# Mutational analysis of an antibody Fv designed against glycerol-3-phosphate cytidylyltransferase

The target is a bacterial glycerol-3-phosphate cytidylyltransferase, an enzyme that makes CDP-glycerol. The site addressed by the antibody centres on a β-strand and the loops and helices around it, where charged side chains lie beside accessible backbone groups.

Target sequence: MIVYTVGTFDLLHVGHLALLNHCKSLGDTLAVGVASDEVVNLYKPNVPVVPLEQRVEMLQALSCVDIVRPYHALEYVSGCKAVNADIFVIGEDWGSNTHNLDVNAYLKQMGKEIAQVRYNPRTSSTKIKQMVLAQFNAPRNLH

Starting Fv: VH: EVQLVESGGGLVQPGGSLRLSCAASGFTFSDSNMVWVRQAPGKGLEWVAFIYDDGSFAYYADTMKGRFTISRDNSKNTLYLQMNSLRAEDTAVYYCTRQDKSKLTLDVWGQGTLVTVSS VL: DIQMTQSPSSLSASVGDRVTITCSASSSVNLLYWYQQKPGKSPKPWIYRASNLESGVPSRFSGSGSGTDFTLTISSLQPEDFATYYCQHYKSGVFTFGQGTKVEIK

Predicted complex (target, then binder):
């Protein structure tokens, strides 16, 4: 039972780890698709802080992650095929965009599952960036 | 019949270069991840390199990093290994092998091609 | 990186013997495989995901284990089973082989 999930995984944090451990619990093999900078830039105005190759390497180090595969287009069918996914895991904000409809149609045709997870992170990449900025703006140690 | 046939092995001097090829037939090559594995005479199996089915990303054993390059041409059903800066310890039979999509086993192996690095 | 250590490195056994080969990982692994290789030939897939026999593998073979310790067992050794057996771990495009266990005729 191969579970596949996707994301940017920038500034890897415990929220990511909780999500990935949950995904792993749904099957025996966890595959993670990692969005390239150009994919992220299709729906966000800025690039990830951590370069793609380093984001891949960080995920490869996680014990719950068995397969890491970067992806370079905003569509999920080829990733699901490439890892032979039985379950595709998505967030609660699953929408009606073409790439979401295409993967839903593919998985339904194959008799395979989409699982939606309630993602409640103790932290996020945005929250980490905000904490870093707060530290830089805080008064430094005075003599 | 599913087959992998390696070629391009031979005798080369230390510091030299060699390009191995692996011709695939009997399956959809562009749907398969591909791997190079080597075996020094009388020794065990050693992983060399891995490439995804679409050629988008590759991984290497630490001892091969920077010296070896795995690549593929899906239009020619061919896997390649470019070997540079060869050393005596690179002397081995080099196997081309396919990773099964479901089991993730290395399920199809070629017969291997011998690379000898010697003065 | 994960180290895979097989034990023993070689063994001699008679037809009909029970043979046990172990594979120990330096840290916990999930995807573990066994291969059989005869002299002068390419390796053959033998056991996948620790315990599942490949098609055509005789039922006298079995695999077990999880985490760091894995075992390949031959319940009654046959003449065609004399070979070298390798364990192999897979994670995210990285493959690690054990050093092999040679099973020889006594």
């Amino acid at each position: 039972m191969i579970v596949y999930t996707v994301g940017t995984f920038d500034l890897l944090h415990v929220g990511h780890l909780a999500l990935l451990n949950h995904c792993k619990s749904l099957g025996d093999t966890l595959a993670v698709g990692v969005a390239s900078d150009e994919v992220v830039n299709l729906y966000k105005p800025n690039v990830p802080v951590v370069p793609l190759e380093q984001r891949v390497e960080m995920l490869q180090a996680l014990s719950c992650v068995d397969i890491v595969r970067p992806y370079h287009a905003l569509e999920y069918v080829s990733g699901c095929k490439a890892v032979n996914a039985d379950i595709f895991v998505i967030g609660e904000d699953w929408g009606s965009n073409t790439h979401n409809l295409d993967v839903n149609a593919y998985l339904k045709q194959m008799g395979k599952e989409i699982a939606q997870v309630r993602y409640n992170p103790r932290t996020s990449s945005t929250k980490i960036k905000q904490m870093v900025l707060a530290q830089f703006n805080a008064p430094r140690n005075l003599h | 019949e599913v087959q992998l046939v390696e070629s391009g092995g031979g005798l080369v001097q230390p510091g030299g270069s060699l390009r191995l090829s692996c011709a695939a037939s009997g399956f959809t090559f562009s749907d398969s991840n591909m791997v190079w594995v080597r075996q020094a005479p009388g020794k065990g199996l050693e992983w060399v390199a891995f490439i995804y089915d679409d050629g988008s990303f590759a991984y290497y054993a630490d001892t091969m990093k920077g010296r070896f390059t795995i690549s593929r041409d899906n239009s020619k059903n061919t896997l390649y290994l470019q070997m540079n800066s060869l050393r005596a310890e690179d002397t081995a039979v080099y196997y081309c092998t396919r990773q099964d999509k479901s089991k993730l086993t290395l399920d199809v192996w070629g017969q291997g091609t011998l690379v000898t690095v010697s003065s | 990186d994960i180290q895979m250590t097989q034990s023993p490195s070689s063994l001699s056994a008679s037809v009909g013997d029970r043979v046990t080969i172990t594979c120990s990982a330096s840290s916990s692994v999930n995807l573990l495989y066994w291969y059989q290789q005869k002299p002068g030939k390419s390796p053959k897939p033998w056991i996948y995901r620790a315990s599942n026999l490949e098609s055509g593998v005789p039922s006298r073979f079995s695999g077990s284990g999880s985490g760091t310790d894995f075992t390949l067992t031959i319940s009654s050794l046959q003449p065609e089973d004399f070979a070298t057996y390798y364990c192999q771990h897979y994670k995210s495009g990285v493959f690690t082989f054990g050093q092999g266990t040679k099973v020889e005729i006594k």

None of these binders has been made or assayed, so all structures and effects on binding are predictions. Antibody residues are marked HC (heavy chain) or LC (light chain), and unmarked residues belong to the target. Numbering is sequential along each chain.

In the starting model, CDR-H2 lies against target R69, CDR-H3 reaches K81 and N84, and the light chain covers D28 and the stretch from Q60 to V68. Each mutant is built from and compared with the working design, the best sequence so far.

## 1. HC D53Q

HC D53, in CDR-H2, forms a salt bridge with R69. With glutamine in its place, predicted binding is much weaker, and the mutation is dropped. The mutant cannot be placed reliably on the target, possibly because the starting interface relies on a negative charge here to hold the arginine.

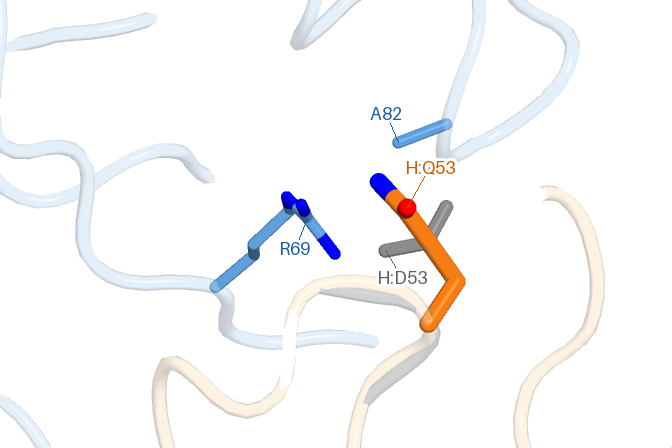
HC D53Q laid onto the working design's pose, with the old side chain in gray, the new one in orange, and target R69 and A82 in blue. The close-ups each come from a single predicted structure, whose polar contacts are dashed; the text counts only contacts that most of the models share.

## 2. HC F57G

Glycine replaces HC F57, a CDR-H2 ring resting against E53, V56 and P70. Predicted affinity increases greatly, and the mutant becomes the working design. The glycine has no lasting contact, but LC K91 gains a hydrogen bond to the Q60 backbone, LC S92 rearranges its hydrogen bonds, and HC Y59 stops packing against Q60. Removing the ring may let the Fv settle more comfortably onto the site.

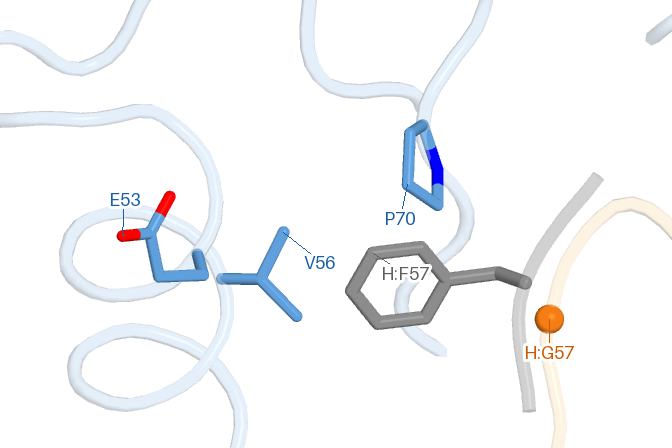
HC F57G with target E53, V56 and P70.

## 3. HC Y52W

HC Y52, in CDR-H2, lies against R69 and hydrogen-bonds to the V68 backbone. Tryptophan leaves predicted binding about the same, so the working design is unchanged. The larger ring covers R69, A82 and V83, while HC N33 gains a hydrogen bond to the A82 backbone and HC S56 to R69. Losses appear to offset these gains: HC D53 trades its salt bridge for contact with A82, and hydrogen bonds to V68, Q60 and K81 disappear.

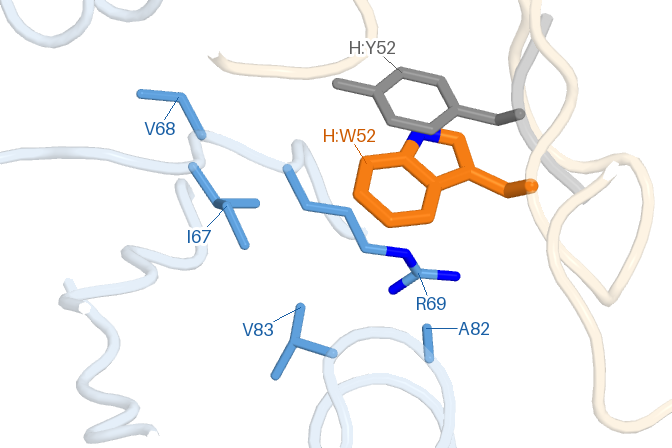
HC Y52W with target I67, V68, R69, A82 and V83.

## 4. LC L31P

Proline replaces LC L31, which sits against D66 from CDR-L1. The mutant is predicted to bind far more weakly and is discarded. No dependable complex emerges. Proline restricts the backbone and lacks an amide hydrogen, so it may distort the loop facing D66.

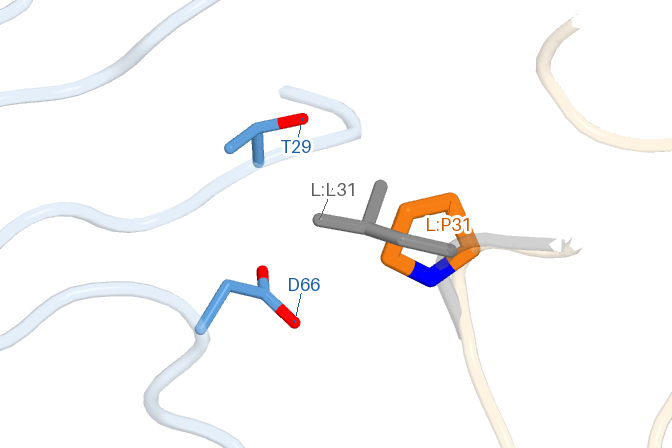
LC L31P superposed on the working design's pose, near target T29 and D66.

## 5. HC Y52W/LC E54D

Tryptophan again replaces HC Y52, beside V68 and R69, and aspartate replaces LC E54, a CDR-L2 residue without a stable target contact. Predicted binding is stronger, and both mutations are carried forward. HC W52 covers R69, A82 and V83 as before, with similar shifts around it, while LC D54 still has no partner. Comparison with mutant 3 points to LC E54D as the deciding difference in this background, although the contacts do not explain why.

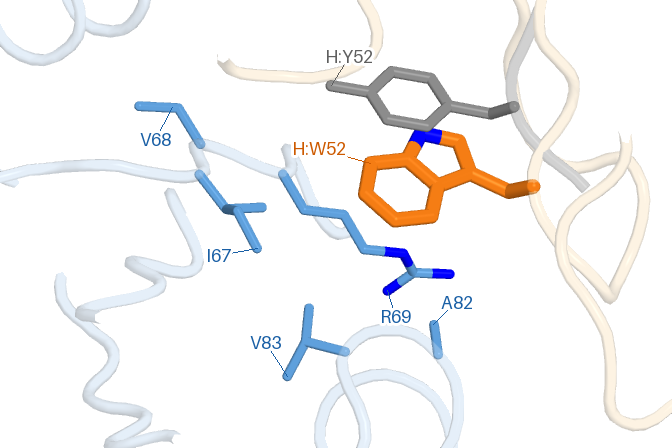
HC Y52W in the double mutant, with target I67, V68, R69, A82 and V83.

## 6. HC D31N/LC R49S

Both original residues form salt bridges, HC D31 in CDR-H1 with K81 and LC R49 in CDR-L2 with D28. Predicted affinity decreases, and the pair is set aside. HC N31 hydrogen-bonds to K81, whereas LC S49 makes no persistent contact. Lost charge pairing is a plausible cause, but the mutations' separate shares are unknown.

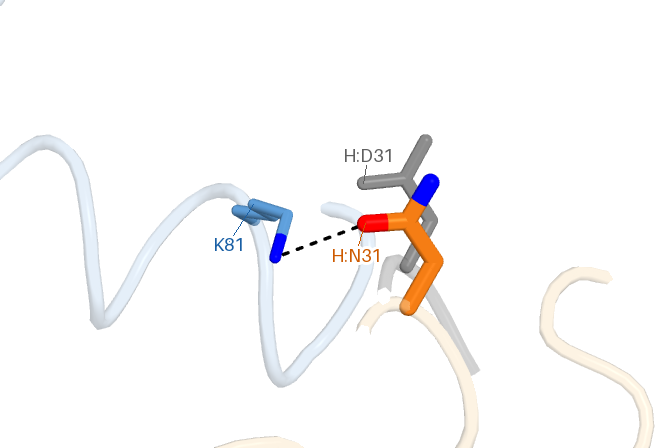
HC D31N with target K81.

## 7. LC K91Y

From CDR-L3, LC K91 lies along D66 and hydrogen-bonds to the backbone of Q60, L62 and V65. Tyrosine makes predicted binding much weaker and is rejected. The bound arrangement becomes uncertain, probably because a rigid, neutral ring cannot stand in for a flexible cation among backbone carbonyls.

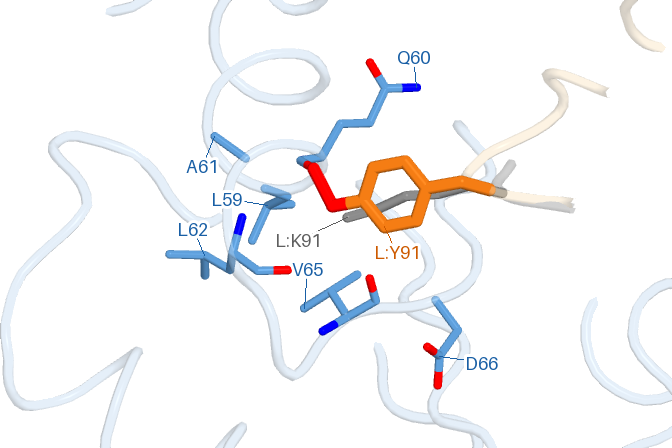
LC K91Y with target Q60, L62, V65 and D66.

## 8. HC N33K/LC N30F

HC N33, in CDR-H1, hydrogen-bonds to the A82 backbone, and LC N30, in CDR-L1, to D66. Replacing both causes a large decrease in predicted affinity, so the asparagines stay. The model gives no trustworthy placement. Lysine may be too long for its position and phenylalanine cannot supply the hydrogen bond, so either could be responsible.

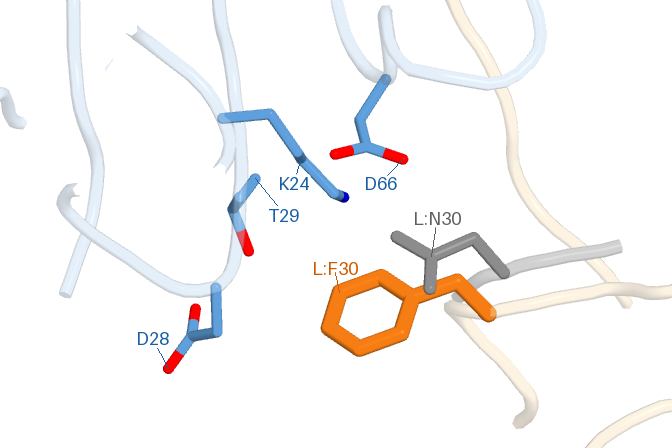
LC N30F with target K24, D28, T29 and D66.

## 9. HC L104V/LC Y90H

HC L104, in CDR-H3, touches I2, and LC Y90, in CDR-L3, touches I67. With smaller side chains at both positions, predicted affinity is essentially unchanged, and neither is adopted. Valine only grazes I2, while histidine keeps the I67 contact. This hydrophobic patch seems to tolerate modest trimming.

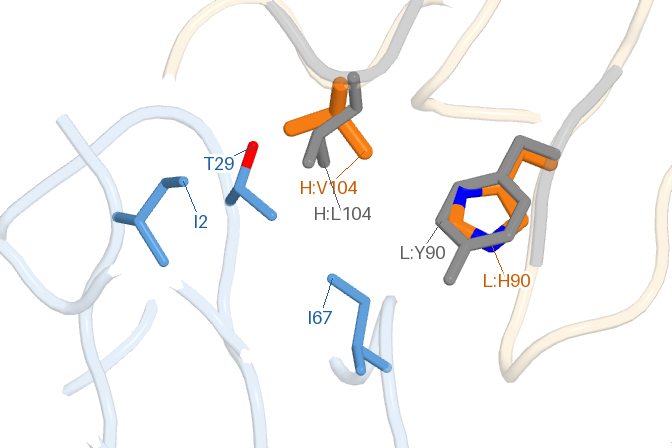
HC L104V/LC Y90H with target I2, T29 and I67.

## 10. LC S92I

LC S92, in CDR-L3, sits against Q60, pairs backbone to backbone with D66, and hydrogen-bonds to the V68 backbone. The isoleucine mutant is predicted to bind much more weakly and is not kept. Its position on the target is unresolved. A branched, nonpolar side chain probably crowds this close approach, besides removing the hydroxyl.

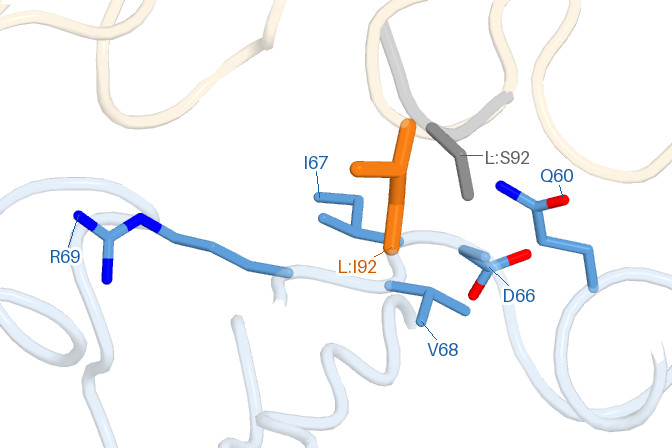
LC S92I laid onto the working design's pose, with target Q60, D66, I67, V68 and R69.

## 11. HC D54W/HC S56E

These CDR-H2 residues both engage R69, HC D54 through a salt bridge and HC S56 through a hydrogen bond. Predicted binding is weaker in the mutant, and the working design stands. HC W54 leans on R69, but HC E56 finds no steady partner, and HC W52 loses contact with R69 and A82. Despite new hydrogen bonds to Q60 elsewhere, the relocated acid apparently fails to restore the arrangement around the arginine.

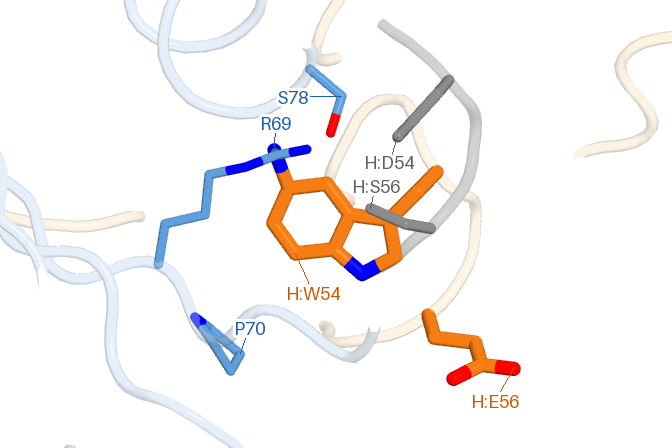
HC D54W/HC S56E with target R69, P70 and S78.

## 12. HC K101T/LC R49N

HC K101, in CDR-H3, rests on N84 and hydrogen-bonds to it through its own backbone, while LC R49 pairs with D28. Predicted affinity decreases sharply when both are replaced, and the mutant is abandoned. There is no reliable complex to inspect. Each mutation swaps a long cation for a short neutral group, so lost reach or charge at either position may contribute.

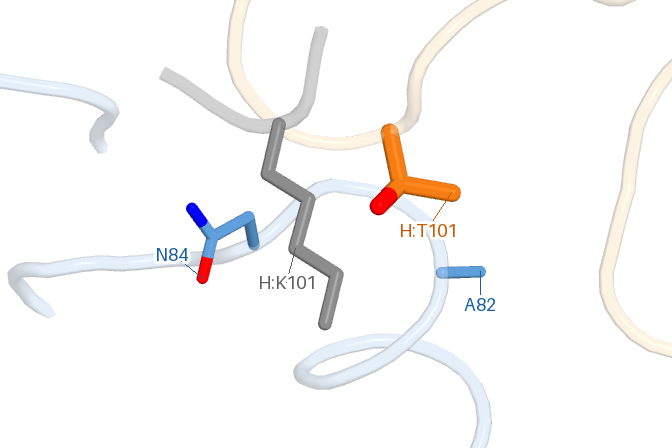
HC K101T with target A82 and N84.

## 13. LC R49Y/LC K91R

Tyrosine replaces LC R49, the partner of D28, and arginine replaces LC K91, which bonds to the backbone of Q60, L62 and V65. Predicted binding is far weaker, and neither mutation is retained. LC R91 keeps the lysine's contacts, whereas LC Y49 loses D28 and merely brushes T29. The missing salt bridge may contribute, but mutant 6 loses it at less cost, so a poor fit of either new side chain is also possible.

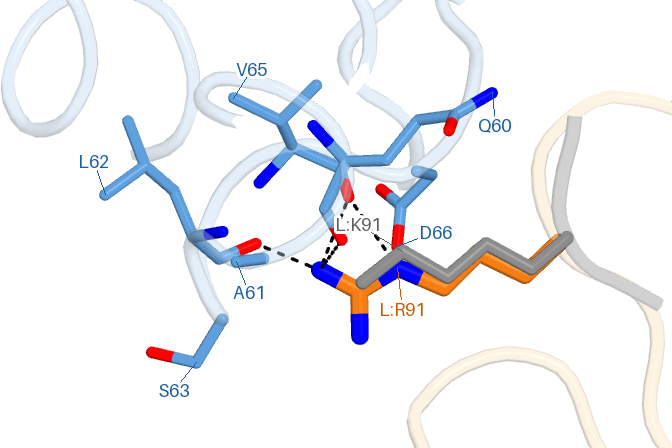
LC K91R with target Q60, L62, V65 and D66.

## 14. LC F95Y

This mutation adds a hydroxyl to LC F95, a CDR-L3 residue with no sustained target contact. The mutant is predicted to bind more tightly and becomes the working design. Tyrosine does not engage the target either, so the contacts offer no explanation, though an effect on loop support is conceivable.

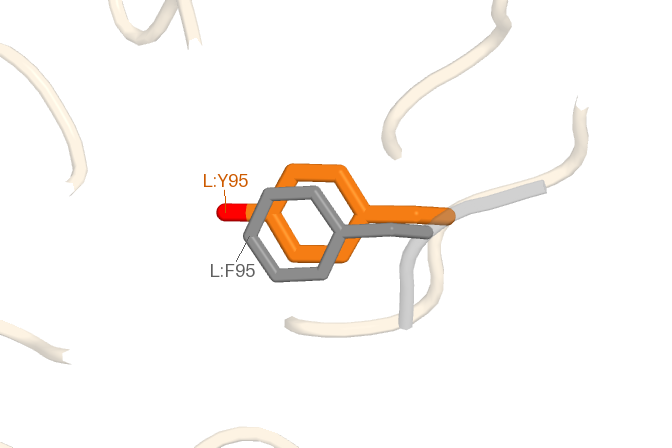
LC F95Y, with no target residue near enough to be drawn.

## 15. HC W52Y

HC W52, which covers R69, A82 and V83, reverts to tyrosine. Predicted affinity decreases greatly, so tryptophan remains. The revertant has no well-defined binding mode. Since the opposite exchange is neutral in mutant 3, the value of the larger ring may depend on the light-chain mutations acquired since.

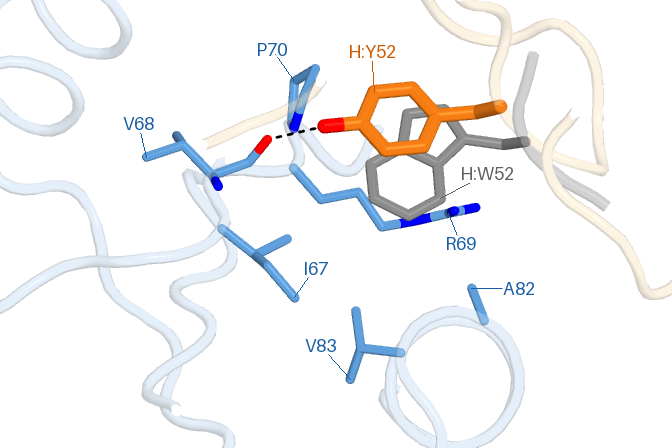
HC W52Y with target V68, R69, A82 and V83.

## 16. HC D31E

Glutamate lengthens HC D31, which lies against K81 and forms a salt bridge with it. Predicted binding is about as strong as before, and aspartate is kept. HC E31 holds no regular contact, suggesting that this salt bridge contributes little.

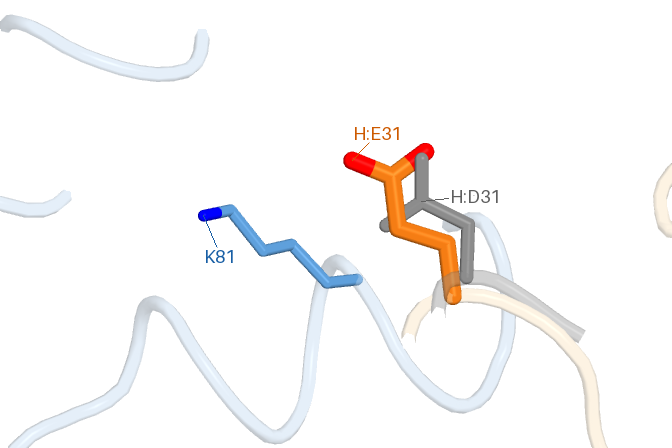
HC D31E with target K81.

## The final design and the preferences of the site

The best design is mutant 14, which carries HC Y52W/HC F57G/LC E54D/LC F95Y. It is predicted to bind much more tightly than the starting Fv, and its interface is modelled with confidence.

Final Fv: VH: EVQLVESGGGLVQPGGSLRLSCAASGFTFSDSNMVWVRQAPGKGLEWVAFIWDDGSGAYYADTMKGRFTISRDNSKNTLYLQMNSLRAEDTAVYYCTRQDKSKLTLDVWGQGTLVTVSS VL: DIQMTQSPSSLSASVGDRVTITCSASSSVNLLYWYQQKPGKSPKPWIYRASNLDSGVPSRFSGSGSGTDFTLTISSLQPEDFATYYCQHYKSGVYTFGQGTKVEIK

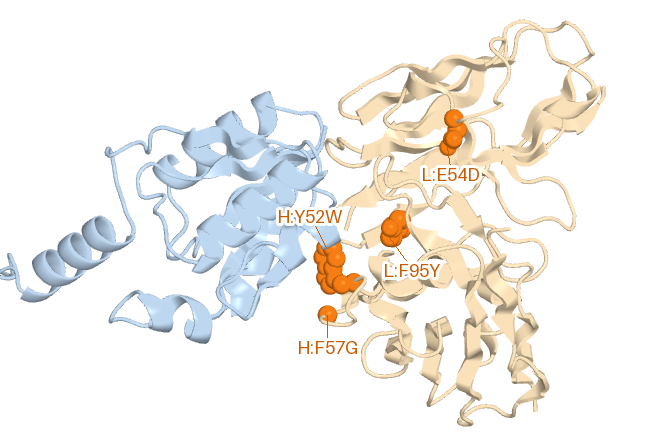
The final complex, with the target in pale blue, the Fv in pale orange, and side chains that differ from the start as orange spheres.

The predictions favor a light chain that hydrogen-bonds to the target backbone between Q60 and V68, using lysine at LC 91 and a small polar serine at LC 92, supported by LC N30 and LC L31 at D66. In the heavy chain they favor a broad aromatic ring at HC 52 across R69, A82 and V83, an acid at HC 54 and serine at HC 56 around R69, and glycine over phenylalanine at HC 57. Aspartate at HC 53 is preferred to glutamine in the starting design, although its salt bridge later disappears. LC D54 and LC Y95 improve predicted binding without steady target contacts.

HC N33, HC K101 and LC R49 are best left alone, although the last is not among the final model's contacts. The evidence for these, as for LC N30, HC D54 and HC S56, comes only from paired mutations. HC 31, HC 104 and LC 90 accept conservative changes. The predictions argue against proline at LC 31, an aromatic ring at LC 91, branched bulk at LC 92, and disruption of the polar residues surrounding R69.